Designing an antibody against PurS

The surface this antibody covers on PurS, a subunit of phosphoribosylformylglycinamidine synthase from the Terrabacteria group, is mostly loop, bordered by strands and the start of a helix. It mixes hydrophobic side chains with charged ones. All structures and outcomes here are computed predictions, with no affinity measurements behind them.

Target sequence: MAKVVVDVMPKAEILDPQGQAVAGALARLGVDGVGDVRQGKHFELEVDDSVDDETLQRVAATLLANPVIEDWVVTRA

Starting antibody variable domains: VH: EVQLVESGGGLVKPGGSLKLSCAASGFTFSNYYMSWVRQSPEKRLEWVAEVNKDGSQKYYPDTLTGRFTISRDNAKNTLYLEMTSLRSEDTAMYYCASGRRGKAYWGQGTLVTVSA VL: DIVMTQSPSSLAVSVGEKVTMSCRSSQSLLLEDYGTNGLAWFQQKPGQSPKMLIYWASTRASGVPDRFTGSGSGTDFTLTISSVQAEDLAVYYCKQFYSYYTFGGGTKLEIK

In silico complex, binder last:
Amino acid sequence: MAKVVVDVMPKAEILDPQGQAVAGALARLGVDGVGDVRQGKHFELEVDDSVDDETLQRVAATLLANPVIEDWVVTRA
Amino acid sequence: EVQLVESGGGLVKPGGSLKLSCAASGFTFSNYYMSWVRQSPEKRLEWVAEVNKDGSQKYYPDTLTGRFTISRDNAKNTLYLEMTSLRSEDTAMYYCASGRRGKAYWGQGTLVTVSA
Amino acid sequence: DIVMTQSPSSLAVSVGEKVTMSCRSSQSLLLEDYGTNGLAWFQQKPGQSPKMLIYWASTRASGVPDRFTGSGSGTDFTLTISSVQAEDLAVYYCKQFYSYYTFGGGTKLEIK
């Protein structure tokens, strides 16, 4: 078994409503100097050593991320 | 600021081919997905193609699969659309498009006319 | 494909009047992870390329006047212009970005 990390973020072109809500809350709390905030998802998978990179990319693209609005990065730990 | 400039449109006969270009400036081109959207003479808008940051993934509506190819050259900040087996219903204004955090950037368009 | 249906196809109003227009999708556009809908509204003035007005069904794009309001969820969406101005003469399109992209047929707004 090996550890695989999949980090999922909204595409740069997507307005992130969750990040905007955080940025607004920081401003209301008087926190200065924080510009844009963007929120993502972090997945940690334990996979059989036989699982190849093509399969991991397919899992990320079809199940963990929404390929219309999100990017992902697959990293073997 | 952000500029997208399309070129390569023109008059072509049915069954012909055409390659469109979109020159991009004012942003880090390789950080963004790019798209083509067309507008028919009847003013209908239709998404045509999308390509990811490095050009390795390309997406099309089912109706256009096999006839159109999107590509990009990140060294030249240029997006392409290669169109083959053109039909009269492909007559449209073709726009290069990209989004940026709740803003959509569109070029001025390049006109493709498919007529005998 | 998700079919987007806009109504009416055209309408004419006087300056200062309230306008509503409808966009319906053939399936829900709710993105559960985001708690909102993959829908945008665009304005296309004569001779211009489209310009985004509303993103995520209800969020105004930068620089868009507050007289433009997007509302709705699931399959039924509305664009409202609270007090129409002469410069609002345009065709208005909705676009889903739930499963790639499809546009509605547009609503043409004319000023009497």

Residues are numbered sequentially along each chain, and each round modifies the best design so far.

Round one tries light-chain Phe97→Val, replacing a ring that rests against target Ile69. The predicted loss is large. The variant cannot be placed reliably on the target, so its contacts are unknown, but valine may be too short to fill the ring's space.

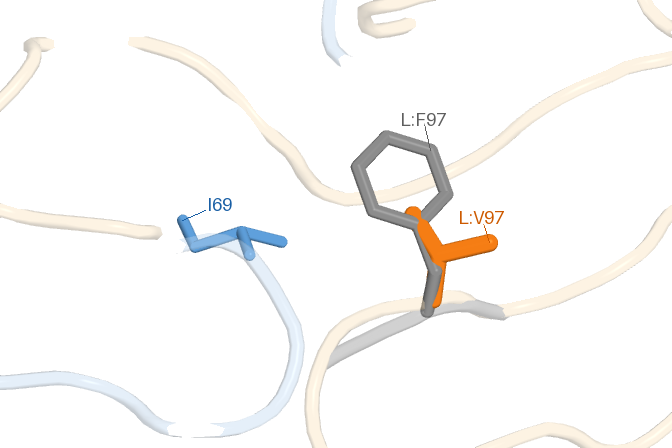
Light-chain Phe97→Val overlaid on the earlier pose near target Ile69, with the old side chain gray, the new one orange and the target blue. In every panel, a dashed line is a polar contact in that particular model; some don't hold up in repeat predictions, and the text doesn't count them.

Round two makes heavy-chain Arg101→Lys. The arginine forms a salt bridge with target Asp36 and a backbone hydrogen bond with Glu13, while lying near the like-charged Arg38. The variant scores about level and is not kept. Lysine preserves both bonds and adds backbone bonding to target Ala12, so either positive side chain seems to serve.

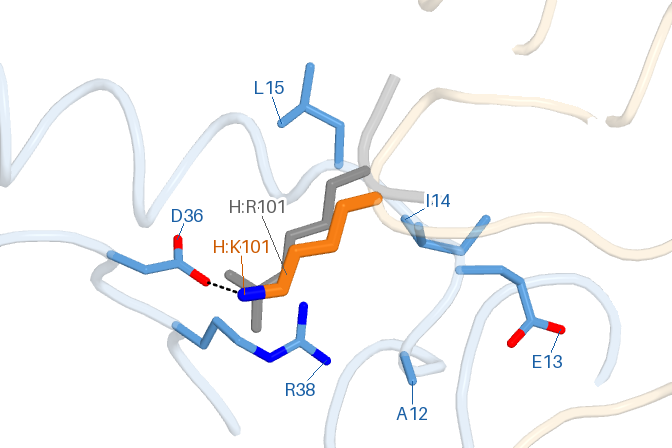
Heavy-chain Arg101→Lys near target Ala12, Glu13, Asp36 and Arg38.

Round three combines heavy-chain Gly99→Phe/Arg101→Ser. The glycine grazes target Glu13, and the arginine pairs with Asp36. Together the mutations are predicted to destabilize the complex. No dependable binding geometry emerges; crowding by the ring, loss of the positive charge, or both could be responsible.

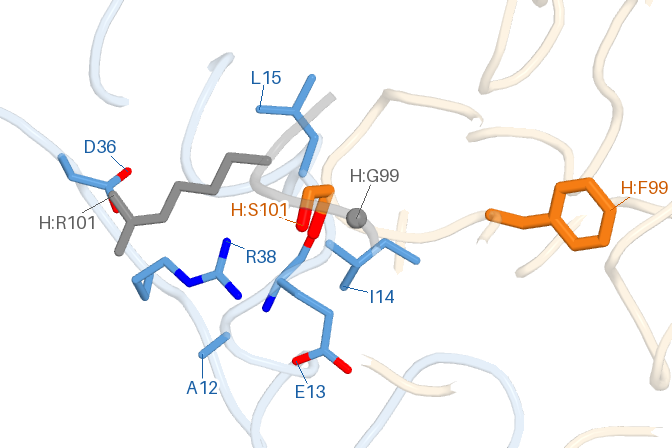
Heavy-chain Gly99→Phe/Arg101→Ser near target Glu13, Asp36 and Arg38.

In round four, light-chain Asp33→Gln/Phe97→Ile alters an aspartate that bonds with target Gln18 and Lys41, along with the ring against Ile69. The modelled interaction gets much weaker, and the placement is uncertain. Isoleucine may share valine's shortcomings at position 97, but glutamine also cannot form the salt bridge to Lys41, and the effects cannot be separated.

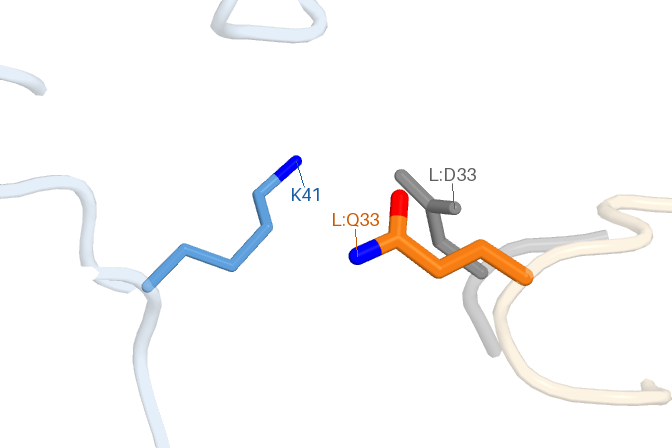
Light-chain Asp33→Gln, overlaid on the earlier pose near target Lys41.

Round five returns to the glycine skimming target Glu13, with heavy-chain Gly99→Ala. There is no clear predicted gain or loss, so glycine stays. Alanine and heavy-chain Tyr32 now lean on Glu13, while heavy-chain Tyr33 loses packing with target Asp71 and light-chain Tyr55 with Ile14. A methyl group apparently fits, but only trades contacts.

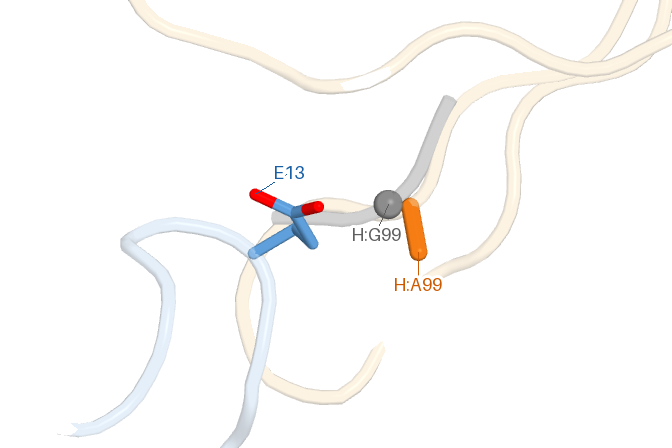
Heavy-chain Gly99→Ala beside target Glu13.

Round six pairs heavy-chain Gly102→Leu with light-chain Thr36→Pro. The glycine brushes target Glu13 and Leu15, and the threonine brushes Pro17. This variant scores far below the best design so far, with no trustworthy model of the complex. Leucine adds bulk and proline restricts the backbone, so either could distort its loop.

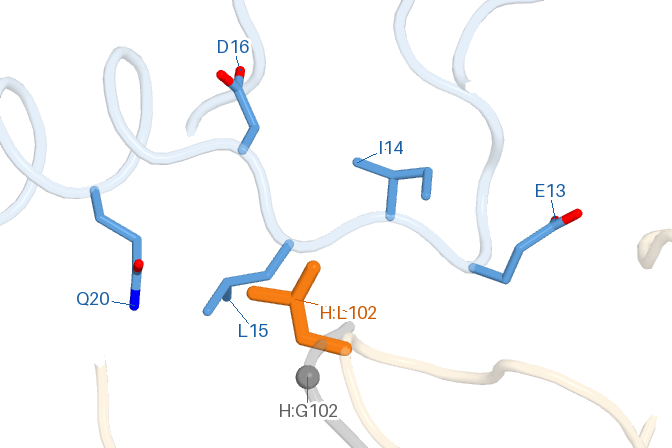
Heavy-chain Gly102→Leu, overlaid on the earlier pose near target Glu13, Ile14 and Leu15.

Round seven tests light-chain Leu31→Phe, where leucine only just reaches target Asn66 and Ile69. The modelled interaction is essentially unchanged, and leucine remains. The ring sits more fully against both residues, and heavy-chain Tyr33 gains contact with target Glu13. These additions may be offset as light-chain Tyr55 loses target Ile14 and light-chain Asp33 nears the like-charged target Glu70.

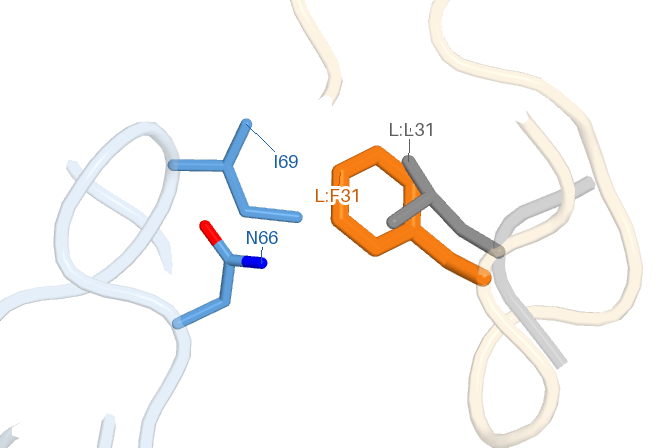
Light-chain Leu31→Phe beside target Asn66 and Ile69.

Round eight makes light-chain Tyr100→Trp at a ring lying against target Val68. The mutation is predicted to stabilize the complex, and this becomes the best design so far. Tryptophan keeps Val68 and also reaches Pro67, probably because its broader ring covers more of this hydrophobic patch.

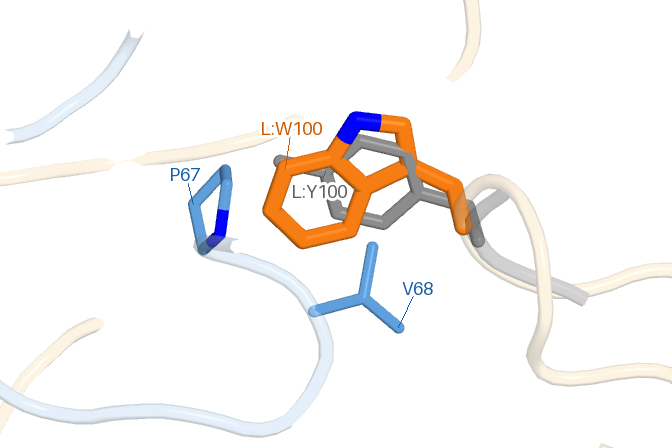
Light-chain Tyr100→Trp beside target Pro67 and Val68.

Round nine adds heavy-chain Arg100→Glu/Arg101→Lys to the tryptophan design. Arg100 lies at the fringe of target Glu13, while Arg101 pairs with Asp36 and now rests against Arg38. The pair scores about the same and is dropped. Glutamate remains peripheral, perhaps explaining why the charge reversal is tolerated, and lysine holds Asp36 while bonding backbone to backbone with Glu13.

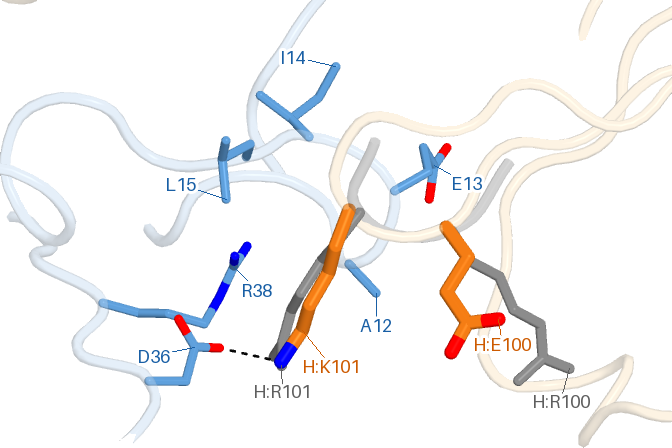
Heavy-chain Arg100→Glu/Arg101→Lys near target Glu13, Asp36 and Arg38.

Round ten tries heavy-chain Arg101→Lys alone in this background, again replacing the side chain that meets target Asp36 and Arg38. Predicted stability holds steady, and arginine stays. Lysine gives up the Arg38 contact but retains the salt bridge, suggesting that charge matters more here than shape.

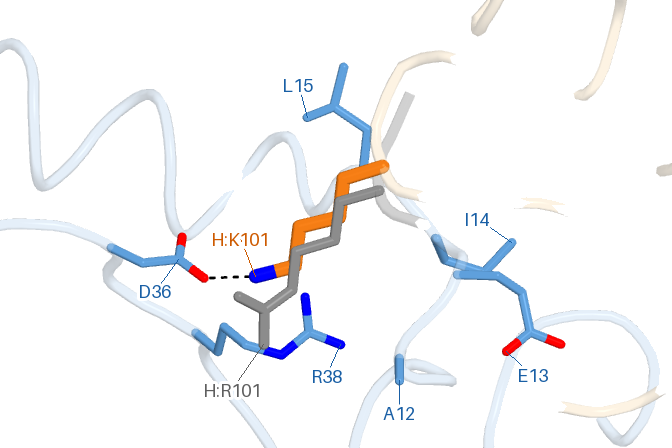
Heavy-chain Arg101→Lys near target Asp36 and Arg38.

Round eleven introduces heavy-chain Tyr32→His/Gly102→Tyr. The original tyrosine covers target Ala12, and the glycine lightly meets Glu13 and Leu15. The result is a predicted loss. The new tyrosine settles against Leu15, but histidine leaves Ala12 and merely skims Glu13, and heavy-chain Arg101 loses its packing with target Arg38. Bulk at position 102 may shift the loops, though neither mutation is tested alone.

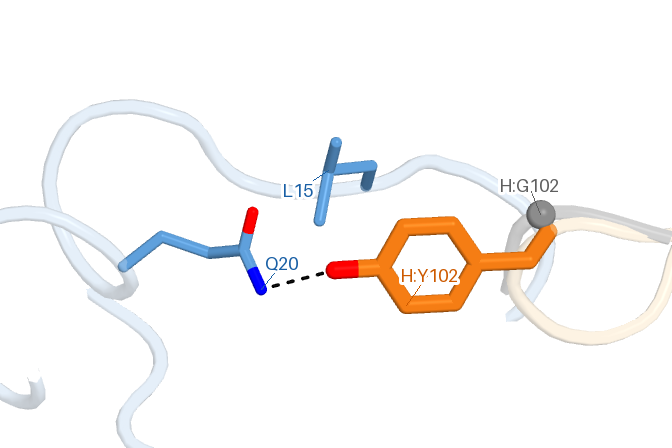
Heavy-chain Gly102→Tyr near target Leu15 and Gln20.

Round twelve repeats light-chain Phe97→Val, removing the ring against target Ile69 with light-chain Trp100 now present. The modelled interaction becomes far weaker, again without a reliable placement. The nearby tryptophan evidently cannot make up for the missing phenylalanine.

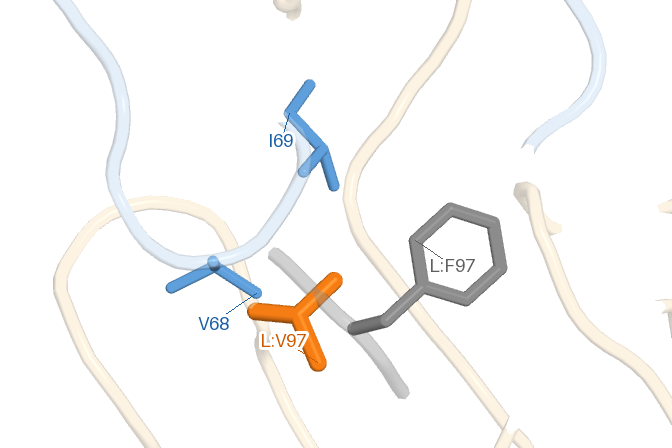
Light-chain Phe97→Val near target Val68 and Ile69.

Round thirteen joins heavy-chain Tyr32→His, at the ring over target Ala12, with light-chain Thr36→Glu, at the edge of target Pro17. The predicted gain is large, and both mutations enter the best design so far. Histidine stays against Ala12 this time, and glutamate lies along Pro17. Heavy-chain Arg101 gains a hydrogen bond to the target's Ala12 backbone, while light-chain Trp56 loses contact with target Ile14. A closer fit along this loop may help, but these modest shifts do not fully explain the gain, and neither mutation can be credited alone.

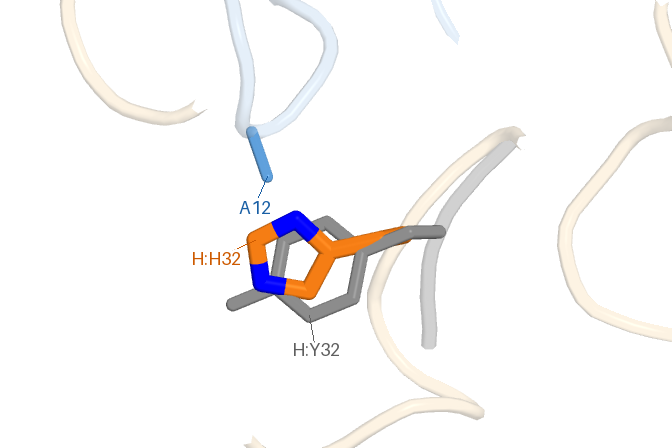
Heavy-chain Tyr32→His beside target Ala12.

Round fourteen makes light-chain Tyr101→His, changing another ring that meets target Val68. This is predicted to destabilize the complex severely. Histidine makes no consistent contact with the target, and is probably too small and polar to cover the valine.

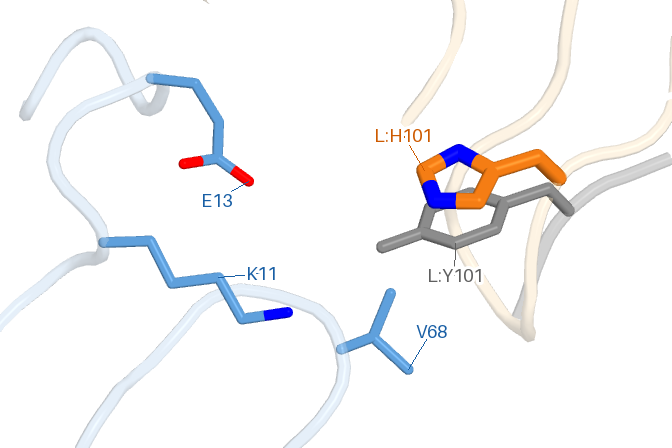
Light-chain Tyr101→His near target Lys11, Glu13 and Val68.

Round fifteen tries light-chain Tyr34→Val. The tyrosine lies against target Pro17, Ile69 and Glu70, and hydrogen-bonds to Glu70. The variant scores roughly level and is not adopted. Valine only brushes Pro17, Gln18 and Ile69, and the contacts do not explain why losing so much costs so little.

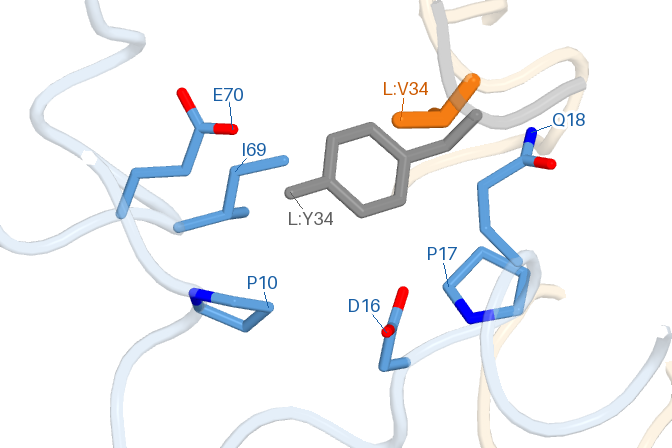
Light-chain Tyr34→Val near target Pro17, Gln18, Ile69 and Glu70.

The best design overall comes from round thirteen and carries heavy-chain Tyr32→His with light-chain Thr36→Glu/Tyr100→Trp. It scores far above the starting antibody, and its interface is predicted with confidence.

Final sequences: VH: EVQLVESGGGLVKPGGSLKLSCAASGFTFSNHYMSWVRQSPEKRLEWVAEVNKDGSQKYYPDTLTGRFTISRDNAKNTLYLEMTSLRSEDTAMYYCASGRRGKAYWGQGTLVTVSA VL: DIVMTQSPSSLAVSVGEKVTMSCRSSQSLLLEDYGENGLAWFQQKPGQSPKMLIYWASTRASGVPDRFTGSGSGTDFTLTISSVQAEDLAVYYCKQFYSWYTFGGGTKLEIK

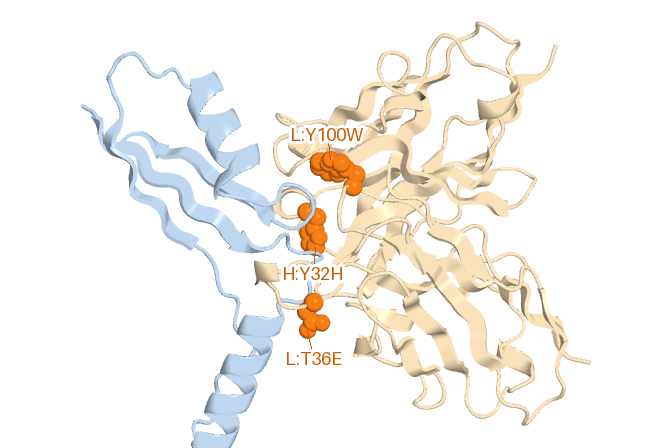
The final complex, with the target pale blue, the antibody pale orange and the side chains that differ from the start as orange spheres.

The predictions favor large aromatic side chains over the target's hydrophobic stretch from Pro67 to Ile69: light-chain Phe97 against Ile69, Trp100 across Pro67 and Val68, and Tyr101 against Val68. Along the target's Ala12 to Pro17 segment, they favor heavy-chain His32 together with light-chain Glu36. Light-chain Tyr55 and Trp56 also cover this segment, though neither was varied.

The target's charges are met by opposite ones. Asp36 accepts arginine or lysine at heavy-chain 101, while the untested heavy-chain Glu50 and Lys53 pair with target Lys11 and Asp71, with heavy-chain Tyr33 alongside.

The predictions argue against small branched residues at light-chain 97 and histidine at light-chain 101. More tentatively, since these changes came only in pairs, they discourage bulk at heavy-chain 99 and 102, serine at heavy-chain 101 and proline at light-chain 36. Light-chain 31 and 34 appear more forgiving, as adding or removing contacts there leaves predicted binding about the same.